The target was a bacterial protein containing a TNase-like domain, and the sequence used may represent just one domain of it. The binding site lay mostly along a target helix, with neighboring loops at its edge. The binder was a helical minibinder of 70 residues. Every structure and every change in binding described here came from computational modelling of the interface, not from measurement.

Target sequence: MYEYKAKIIEVYDGDTFTFEVDLGFSITVKEKIRLAGINTPEVRGKSKLEGIVVRDYVRDIILGKEVTIQVFKKGKFGRYIAYVFFDASFMTNGEEGIPCNLTEHLLEKNYGVEFMSDRF

Starting binder sequence: DPEFERLIIIARLMLIIFKRRGGDFDEEAREAAEEMIKRLRKAYEKQKSEMQRFEIQMLINELIEILAKQ

The two are predicted to dock like this:
């Protein structure tokens, strides 16, 4: 289990992002995350309205911001399976100085459903 | 009715997003709000509970008000 400070530079939907890590020495790594433990509505097809709304919510809380990423493994097609921890101090009743787990936050709000793809 | 409950959750989330953005939202977000209003109006016609109809009408009114501030 490895934790990294990274900047979220793209949010494709509620559970798929691109992060950027500056390694120093003019080296920058950009990689995709599949958010662990949750499936959010798709931004296309029959769930498009829900998907866009959840995506825009996630954009408001993490896009362009530094987060802590807890990586478990590399999934198919070059995506990392990871939890994302963000600073919730901008929300009413958010705990300052304690990172909020994005997966748990979205599940508590019923913005997505539990997803078990990585248990086997 | 889980479909109705899901619609209400998403409508309330849409209002949260719009209030935080202070009316600064793009064409895609505006189109999504207009589609939500259509779905809420259809849900209104299906509901027999006066409380649920009132809740739906209040959500519709709030969405219309926010769209008008643009």
């Amino acid at each position: 289990m490895y934790e990294y400070k990274a900047k979220i530079i793209e949010v494709y939907d509620g559970d798929t992002f691109t992060f950027e890590v500056d390694l120093g020495f003019s080296i920058t790594v950009k990689e995709k995350i599949r958010l662990a433990g949750i499936n959010t509505p798709e931004v296309r097809g029959k769930s498009k309205l829900e998907g866009i709304v959840v995506r825009d919510y996630v954009r408001d809380i993490i896009l362009g911001k530094e987060v802590t990423i807890q990586v478990f493994k590399k999934g198919k097609f070059g995506r990392y399976i990871a939890y994302v921890f963000f600073d919730a101090s901008f929300m009413t009743n958010g705990e300052e100085g304690i990172p909020c787990n994005l997966t748990e936050h979205l599940l508590e709000k019923n913005y997505g459903v539990e997803f078990m793809s990585d248990r086997f | 009715d889980p479909e109705f409950e899901r619609l209400i959750i998403i409508a309330r989330l849409m209002l949260i997003i719009f209030k935080r953005r202070g009316g600064d939202f793009d064409e895609e977000a505006r189109e999504a709000a207009e589609e939500m209003i259509k779905r809420l109006r259809k849900a209104y016609e299906k509901q027999k509970s006066e409380m649920q109809r009132f809740e739906i009408q209040m959500l519709i009114n709030e969405l219309i008000e926010i769209l008008a501030k643009q």

On the target, Val53, Val54, Tyr57 and the loop residue Tyr111 formed a largely nonpolar patch, flanked by acidic Glu50 at one end and Asp56 and Asp60 at the other. The binder's first helix covered the patch with Ile9, Ile10, Leu13, Met14 and Ile17, and reached the acids with Arg6 and Arg21. From its second helix, Glu28 met target Ile52 and Arg55, while Met36 and Arg39 rested against target Leu49.

Each variant introduced one or more swaps into the incumbent, the best design up to that point, and was compared with it.

## Variant 1: Leu13Asn and Ile17Leu

Leu13Asn and Ile17Leu together were predicted to destabilize the complex severely. Binder Leu13 had sat in the middle of the patch, touching target Val53, Val54, Tyr57 and Tyr111, while Ile17 lay against Val53, Asp56 and Tyr57. The variant could not be placed reliably on the target, so its contacts were unknown. A polar amide is costly to bury among nonpolar groups, which made asparagine the likelier culprit, but leucine also altered the branching at position 17, and the two effects could not be separated.

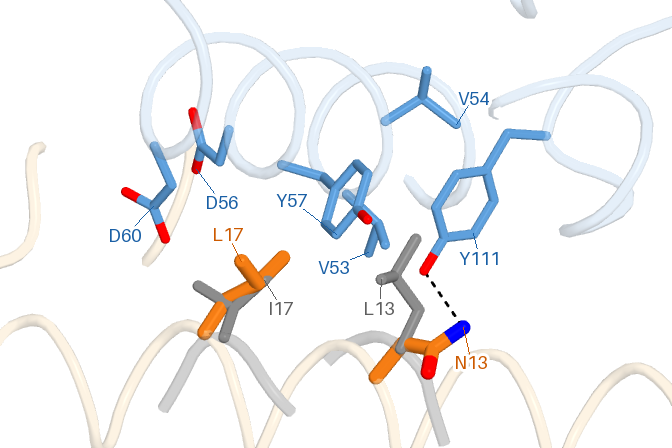
Leu13Asn and Ile17Leu near target Val53, Val54, Asp56, Tyr57 and Tyr111, with old side chains in gray, new ones in orange and target residues in blue. The close-ups each come from a single predicted structure, whose polar contacts are dashed; a bond that most other predictions lack is treated as absent in the text.

## Variant 2: Arg6Met

Arg6Met came out far behind in the prediction. Near the start of the first helix, binder Arg6 had formed a salt bridge with target Glu50 and a hydrogen bond to the backbone of target Asn110. Methionine is long and flexible too, but it has no charge and its side chain donates no hydrogen bonds. No dependable binding geometry emerged, suggesting that the arginine had helped tie the binder to both the target helix and the adjacent loop.

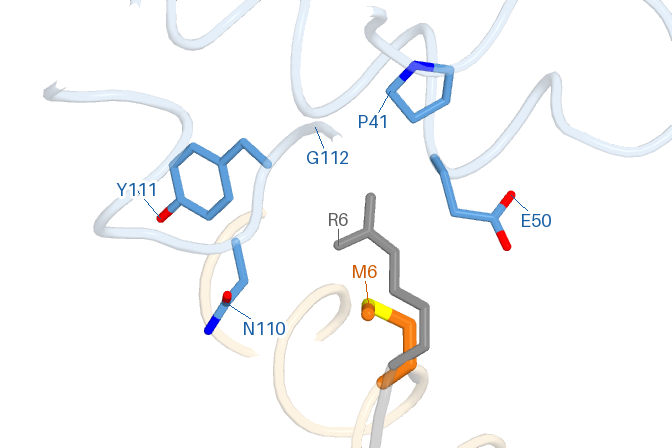
Arg6Met beside target Glu50, Asn110 and Tyr111.

## Variant 3: Ile9Gly

The swap Ile9Gly was predicted to be highly deleterious. Binder Ile9 had leaned on the ring of target Tyr111, and with glycine the model was unsure where the binder belonged. Glycine has no side chain to cover a ring, and its flexibility also makes a helix harder to form. Either effect could have contributed.

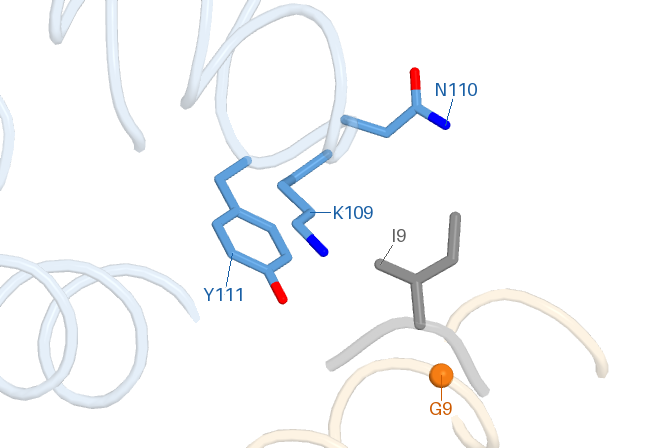
Ile9Gly next to target Lys109, Asn110 and Tyr111.

## Variant 4: Arg21Met

With Arg21Met, the prediction was for a much less stable complex. At the far end of the first helix, binder Arg21 had lain against target Asp56, hydrogen-bonded to its backbone and formed a salt bridge with target Asp60. The variant yielded no trustworthy arrangement of the two chains. Methionine could imitate arginine's hydrocarbon stem but not its charged tip, so the tip was probably what mattered at this acidic spot.

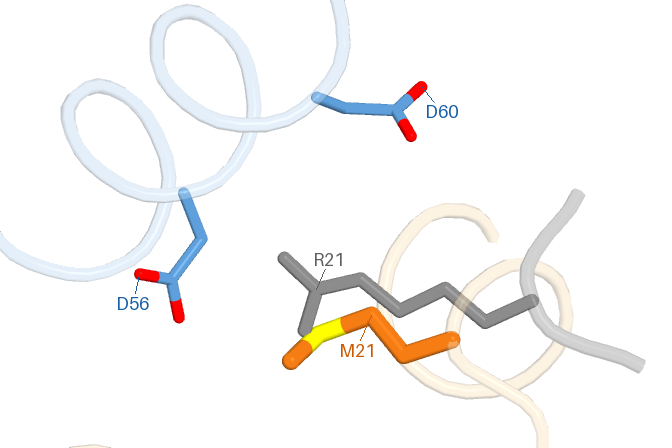
Arg21Met facing target Asp56 and Asp60.

## Variant 5: Ile10Met and Met14Phe

The pair Ile10Met and Met14Phe was predicted to be harmful. Binder Ile10 had touched target Glu50 and Val53, and Met14, one helical turn along, had also touched Val53. Both replacements were nonpolar, yet the binder's placement became uncertain. A longer chain or a rigid ring may have fitted poorly around the valine, although neither swap was tested alone.

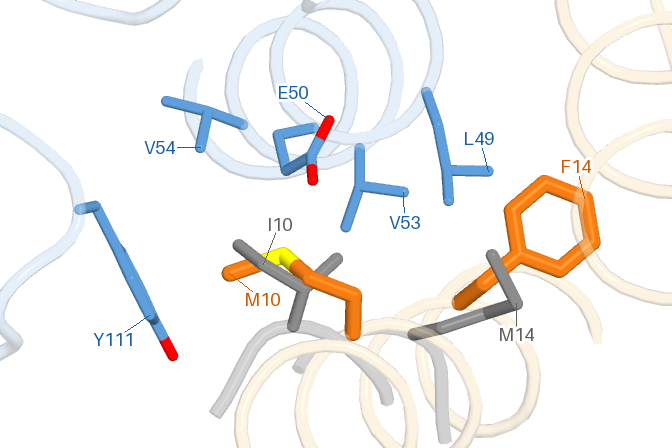
Ile10Met and Met14Phe around target Leu49, Glu50, Val53 and Val54.

## Variant 6: Lys42Ala

Lys42Ala was predicted to stabilize the complex. Position 42 lay in the binder's second helix, and neither lysine nor alanine kept up any contact with the target, so the contacts did not explain the gain. Alanine favors helices and might have steadied the binder itself, but that remained conjecture. This variant became the incumbent, and Ala42 was carried forward.

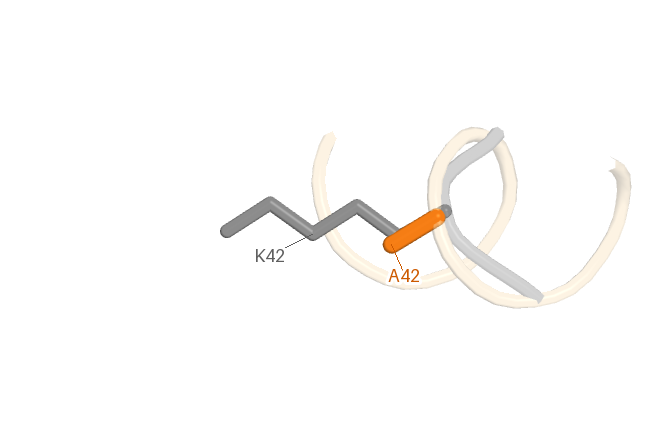
Lys42Ala on the binder, with no target residue near enough to be drawn.

## Variant 7: Arg39Lys

Arg39Lys was predicted to be very harmful. Like the arginine before it, binder Lys39 touched target Leu49, but the binder as a whole moved. Its Arg6 lost the hydrogen bond to target Asn110, Ile9 left target Tyr111, and Ile10 traded target Val53 for Leu49. New contacts from binder Phe18 to target Asp56 and from binder Asp26 to target Arg55 evidently did not compensate. Positive charge alone thus seemed insufficient at position 39, though the local contact did not reveal why arginine was preferred.

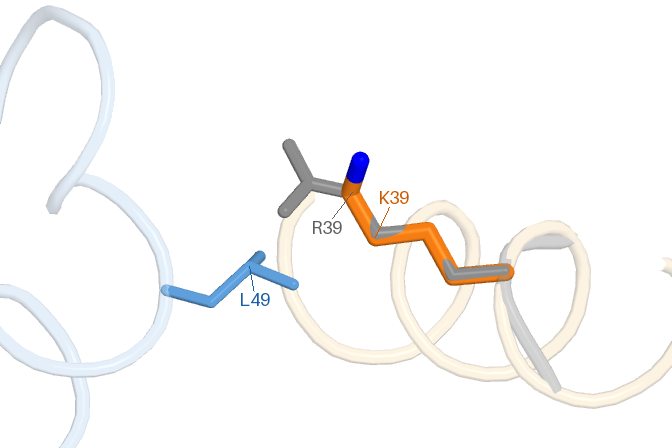
Arg39Lys near target Leu49, with the old binder laid onto the new pose.

## Variant 8: Asp1Asn and Ile16Tyr

Asp1Asn combined with Ile16Tyr came out ahead in the prediction. Residue 1, in the loop at the binder's tip, made no lasting target contact in either form. Ile16 in the first helix had made none either, whereas Tyr16 reached target Tyr57. A large aromatic side chain can extend a nonpolar interface at its rim, which offered a plausible explanation, but the credit belonged to the pair because neither swap was isolated. Asn1 and Tyr16 joined Ala42 in the new incumbent.

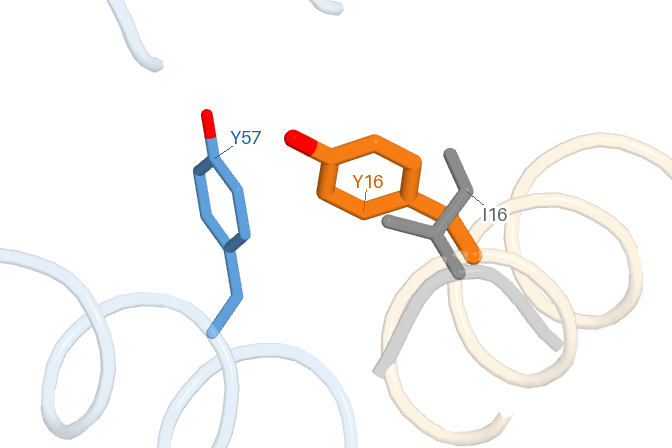
Ile16Tyr alongside target Tyr57.

## Variant 9: Ile9Gly and Ala32Gln

Pairing Ile9Gly with Ala32Gln was predicted to destabilize the complex greatly. Binder Gly9 gave up the contact with target Tyr111. In the second helix, Ala32 had only grazed target Leu49, and the longer Gln32 met both Leu49 and Ile52. Elsewhere, binder Arg39 replaced Arg6 as the salt-bridge partner of target Glu50, Arg21 lost its backbone hydrogen bond to target Asp56, and Glu28 left target Ile52. Since Ile9Gly had already fared badly alone, it may have accounted for the loss, and the glutamine's own effect stayed unknown.

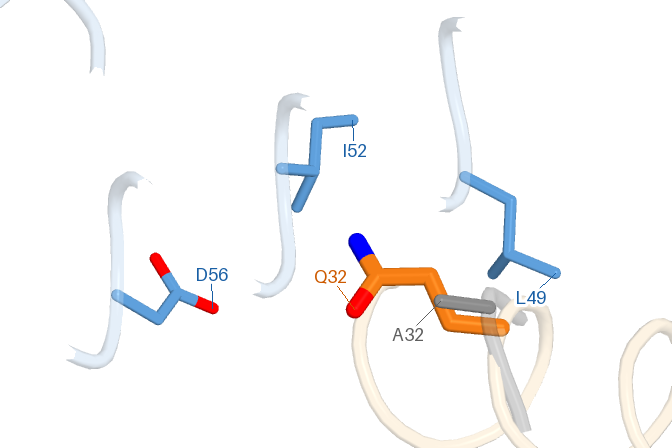
Ala32Gln near target Leu49, Ile52 and Asp56.

## Variant 10: Leu13Ala

Leu13Ala fell well behind the incumbent in the prediction. Binder Ala13 still touched target Tyr111 but could not reach Val53, Val54 or Tyr57, and binder Arg21 lost its hydrogen bond to the backbone of target Asp56. Alanine is nonpolar and well suited to a helix, so the likely problem was size: a methyl group left the center of the patch unfilled.

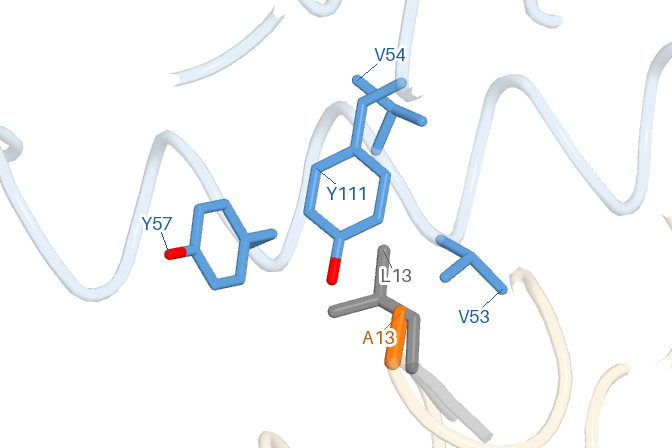
Leu13Ala amid target Val53, Val54, Tyr57 and Tyr111.

## Variant 11: Ile9Gly and Leu13Ala

Made together, Ile9Gly and Leu13Ala were predicted to be strongly deleterious. These binder residues, a turn apart, had both touched target Tyr111, and the leucine had also covered target Val53, Val54 and Tyr57. With both trimmed, the model found no convincing way to seat the binder. This agreed with the separate swaps and suggested that the patch needed nonpolar bulk against it.

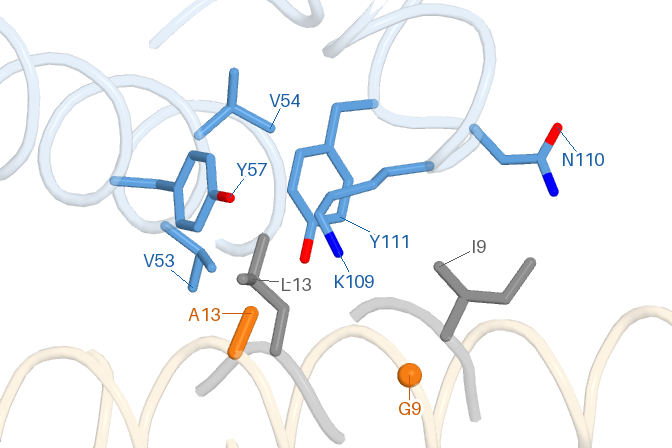
Ile9Gly and Leu13Ala opposite target Val53, Val54, Tyr57 and Tyr111.

## Variant 12: Met36Phe and Arg39Met

For Met36Phe with Arg39Met, the predicted effect was severely harmful. Both original binder side chains had rested on target Leu49, and the variant's position on the target was too uncertain to read new contacts. Making a leucine's neighbors more hydrophobic might seem attractive, but the ring may have crowded the site, or the arginine may have been missed. The blame could not be divided.

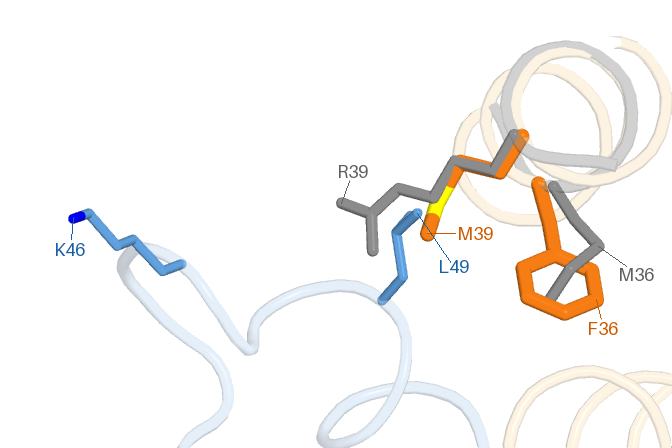
Met36Phe and Arg39Met near target Lys46 and Leu49.

## Variant 13: Ile10Tyr

Ile10Tyr came out behind in the prediction. Binder Tyr10 kept the isoleucine's contacts with target Glu50 and Val53 and added Val54. However, binder Arg6 lost both its salt bridge to Glu50 and its hydrogen bond to target Asn110, while binder Arg39 paired with Glu50. The bulky ring apparently displaced the neighboring arginine, a reminder that a side chain can gain contact at the expense of the wider interface.

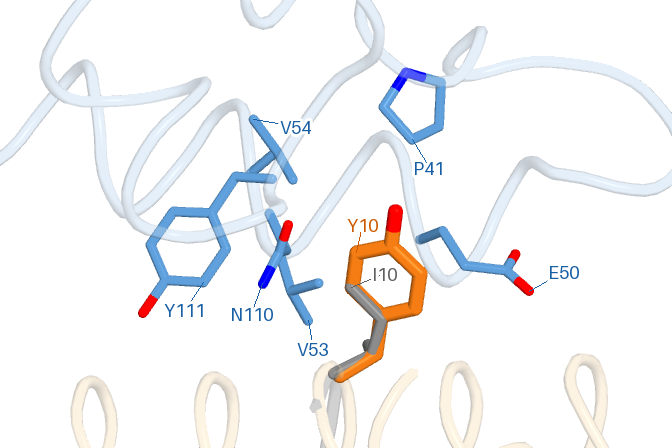
Ile10Tyr among target Glu50, Val53, Val54, Asn110 and Tyr111.

## Variant 14: Met14Leu and Arg21Glu

Met14Leu and Arg21Glu were jointly predicted to destabilize the complex by a wide margin. Binder Leu14 preserved the contact with target Val53. In the incumbent, Arg21 had formed salt bridges with target Asp56 and Asp60 as well as its backbone hydrogen bond, and Glu21 retained none of these. Binder Arg20 picked up Asp60 without rescuing the design. Placing an acid beside acids was the probable cause, consistent with Arg21Met, although a contribution from Leu14 could not be excluded.

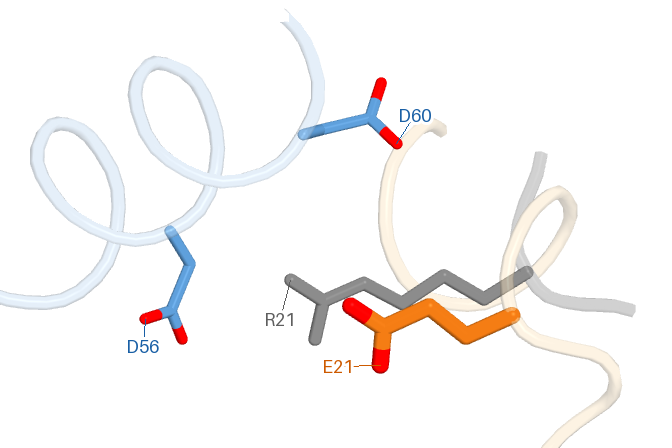
Arg21Glu opposite target Asp56 and Asp60.

## Variant 15: Ile10Asp

A strongly deleterious effect was predicted for Ile10Asp. Where binder Ile10 had lain against target Glu50 and Val53, aspartate offered a negative charge to an acid and a nonpolar group. The model settled on no credible complex, plausibly because of repulsion and the cost of stripping water from a carboxylate. Taken with the tyrosine result, this pointed to a compact, nonpolar residue at position 10.

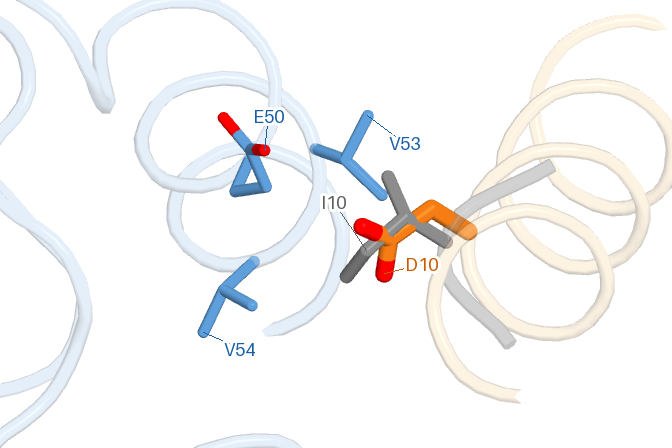
Ile10Asp close to target Glu50, Val53 and Val54.

## Variant 16: Tyr16Pro and Arg39Glu

Tyr16Pro together with Arg39Glu finished far behind in the prediction. Binder Pro16 lost the contact with target Tyr57, and Glu39 lost that with target Leu49. The binder slid much as it had with Arg39Lys: Arg6 moved from the backbone of target Asn110 to that of Lys46, Ile9 left target Tyr111, and Ile10 went from target Val53 to Leu49. Proline disrupts a helix's backbone hydrogen bonding, and glutamate reversed the charge at an already sensitive position, so either swap could have been responsible.

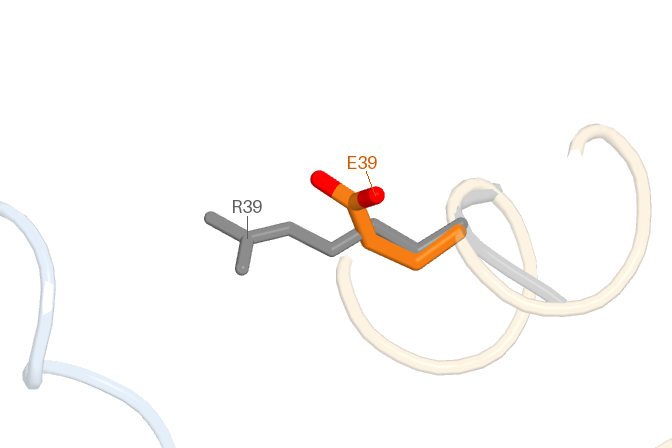
Arg39Glu with the old binder laid onto the new pose, and no target residue near enough to be drawn.

## Variant 17: Leu13Lys

Leu13Lys was predicted to destabilize the complex. Binder Lys13 kept only target Tyr111, giving up Val53, Val54 and Tyr57. The binder shifted, breaking the links from its Arg6 to target Asn110, Ile9 to target Tyr111 and Ile10 to target Val53. In exchange, Ile10 met target Leu49, and binder Ile17 and Arg20 engaged target Asp60. Those contacts may have made the penalty milder than with alanine, but a charged side chain still appeared unable to fill the nonpolar center.

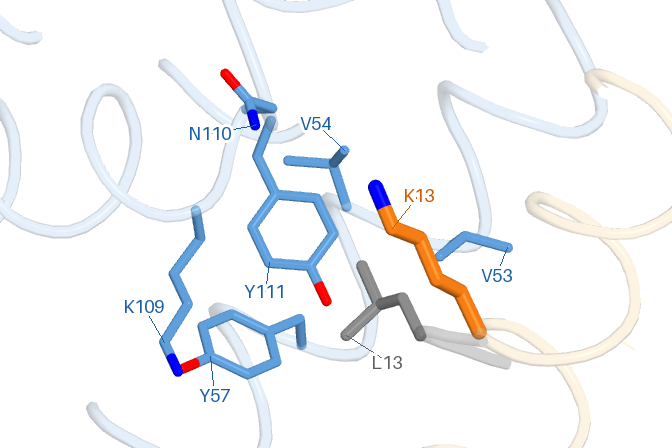
Leu13Lys near target Val53, Val54, Tyr57 and Tyr111, with the loop residues Lys109 and Asn110.

## Variant 18: Arg39Tyr

Arg39Tyr proved markedly harmful in the prediction. Binder Tyr39 touched target Leu49 just as arginine had, so the contacts offered no explanation for so large a loss. As with lysine, merely reaching the leucine was evidently not enough.

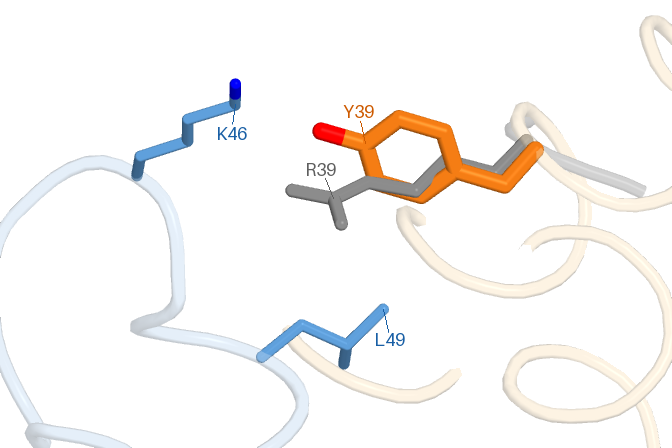
Arg39Tyr beside target Lys46 and Leu49.

## Variant 19: Glu35Ala and Arg39Leu

The combination of Glu35Ala and Arg39Leu was predicted to be deleterious. Binder position 35 only brushed target Leu49, whether as glutamate or alanine, and the shorter Leu39 reduced the arginine's contact with Leu49 to a glancing one. The penalty was smaller than for the other variants at position 39, but whether this reflected the leucine or the accompanying alanine was unresolved.

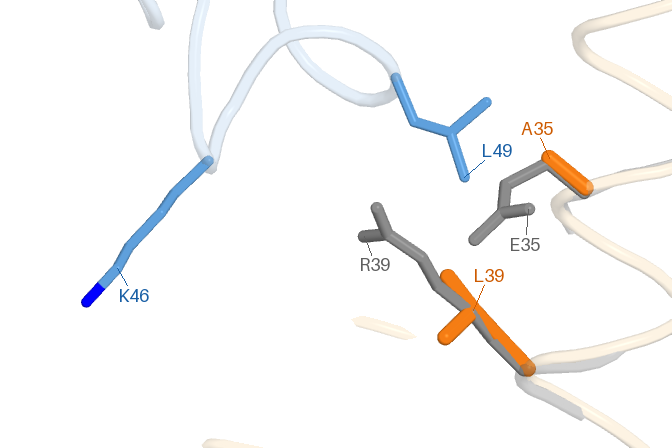
Glu35Ala and Arg39Leu near target Lys46 and Leu49.

## The resulting design

The best design overall was variant 8, which carried Asp1Asn, Ile16Tyr and Lys42Ala.

Final binder sequence: NPEFERLIIIARLMLYIFKRRGGDFDEEAREAAEEMIKRLRAAYEKQKSEMQRFEIQMLINELIEILAKQ

It came out far ahead of the starting design in the prediction, with a confidently modelled interface. The original contacts were essentially preserved. In addition, binder Tyr16 lay against target Tyr57, Arg6 hydrogen-bonded to the backbone of target Tyr111 as well as Asn110, and Arg21 formed a salt bridge with target Asp56 as well as Asp60.

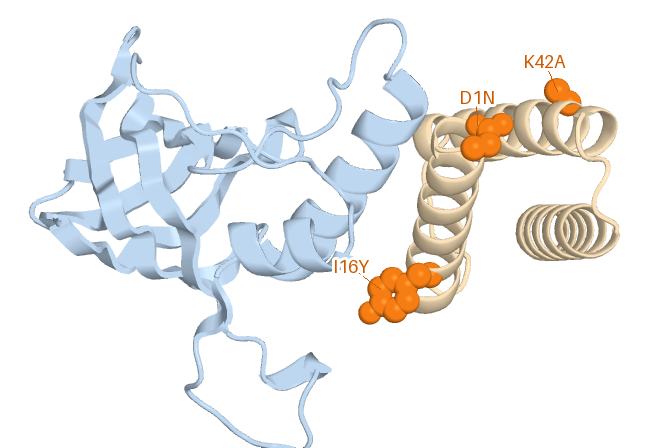
The whole final complex, with the target in pale blue, the binder in pale orange and the side chains that differ from the start as orange spheres.

## What this target wants from a binder

The predictions favored a well-fitted nonpolar face on the binder's first helix, held at each end by arginine. Leucine at position 13 filled the patch of target Val53, Val54, Tyr57 and Tyr111, supported by isoleucines at 9 and 10. Met14 and Ile17 completed the face, though neither was varied alone. Arg6 served target Glu50 and the loop backbone, and Arg21 served target Asp56 and Asp60. Tyrosine at 16, introduced alongside Asn1, appeared a useful extension toward target Tyr57.

On the second helix, the predictions favored keeping Arg39 beside Met36 at target Leu49, since every variant that replaced it fell behind, and they favored alanine at 42. The contacts explained neither preference well. The changes to avoid, by these predictions, were shrinking positions 9 or 13, putting polar or charged groups into the nonpolar center, crowding position 10 with a ring, and facing the target's acids with methionine or another acid.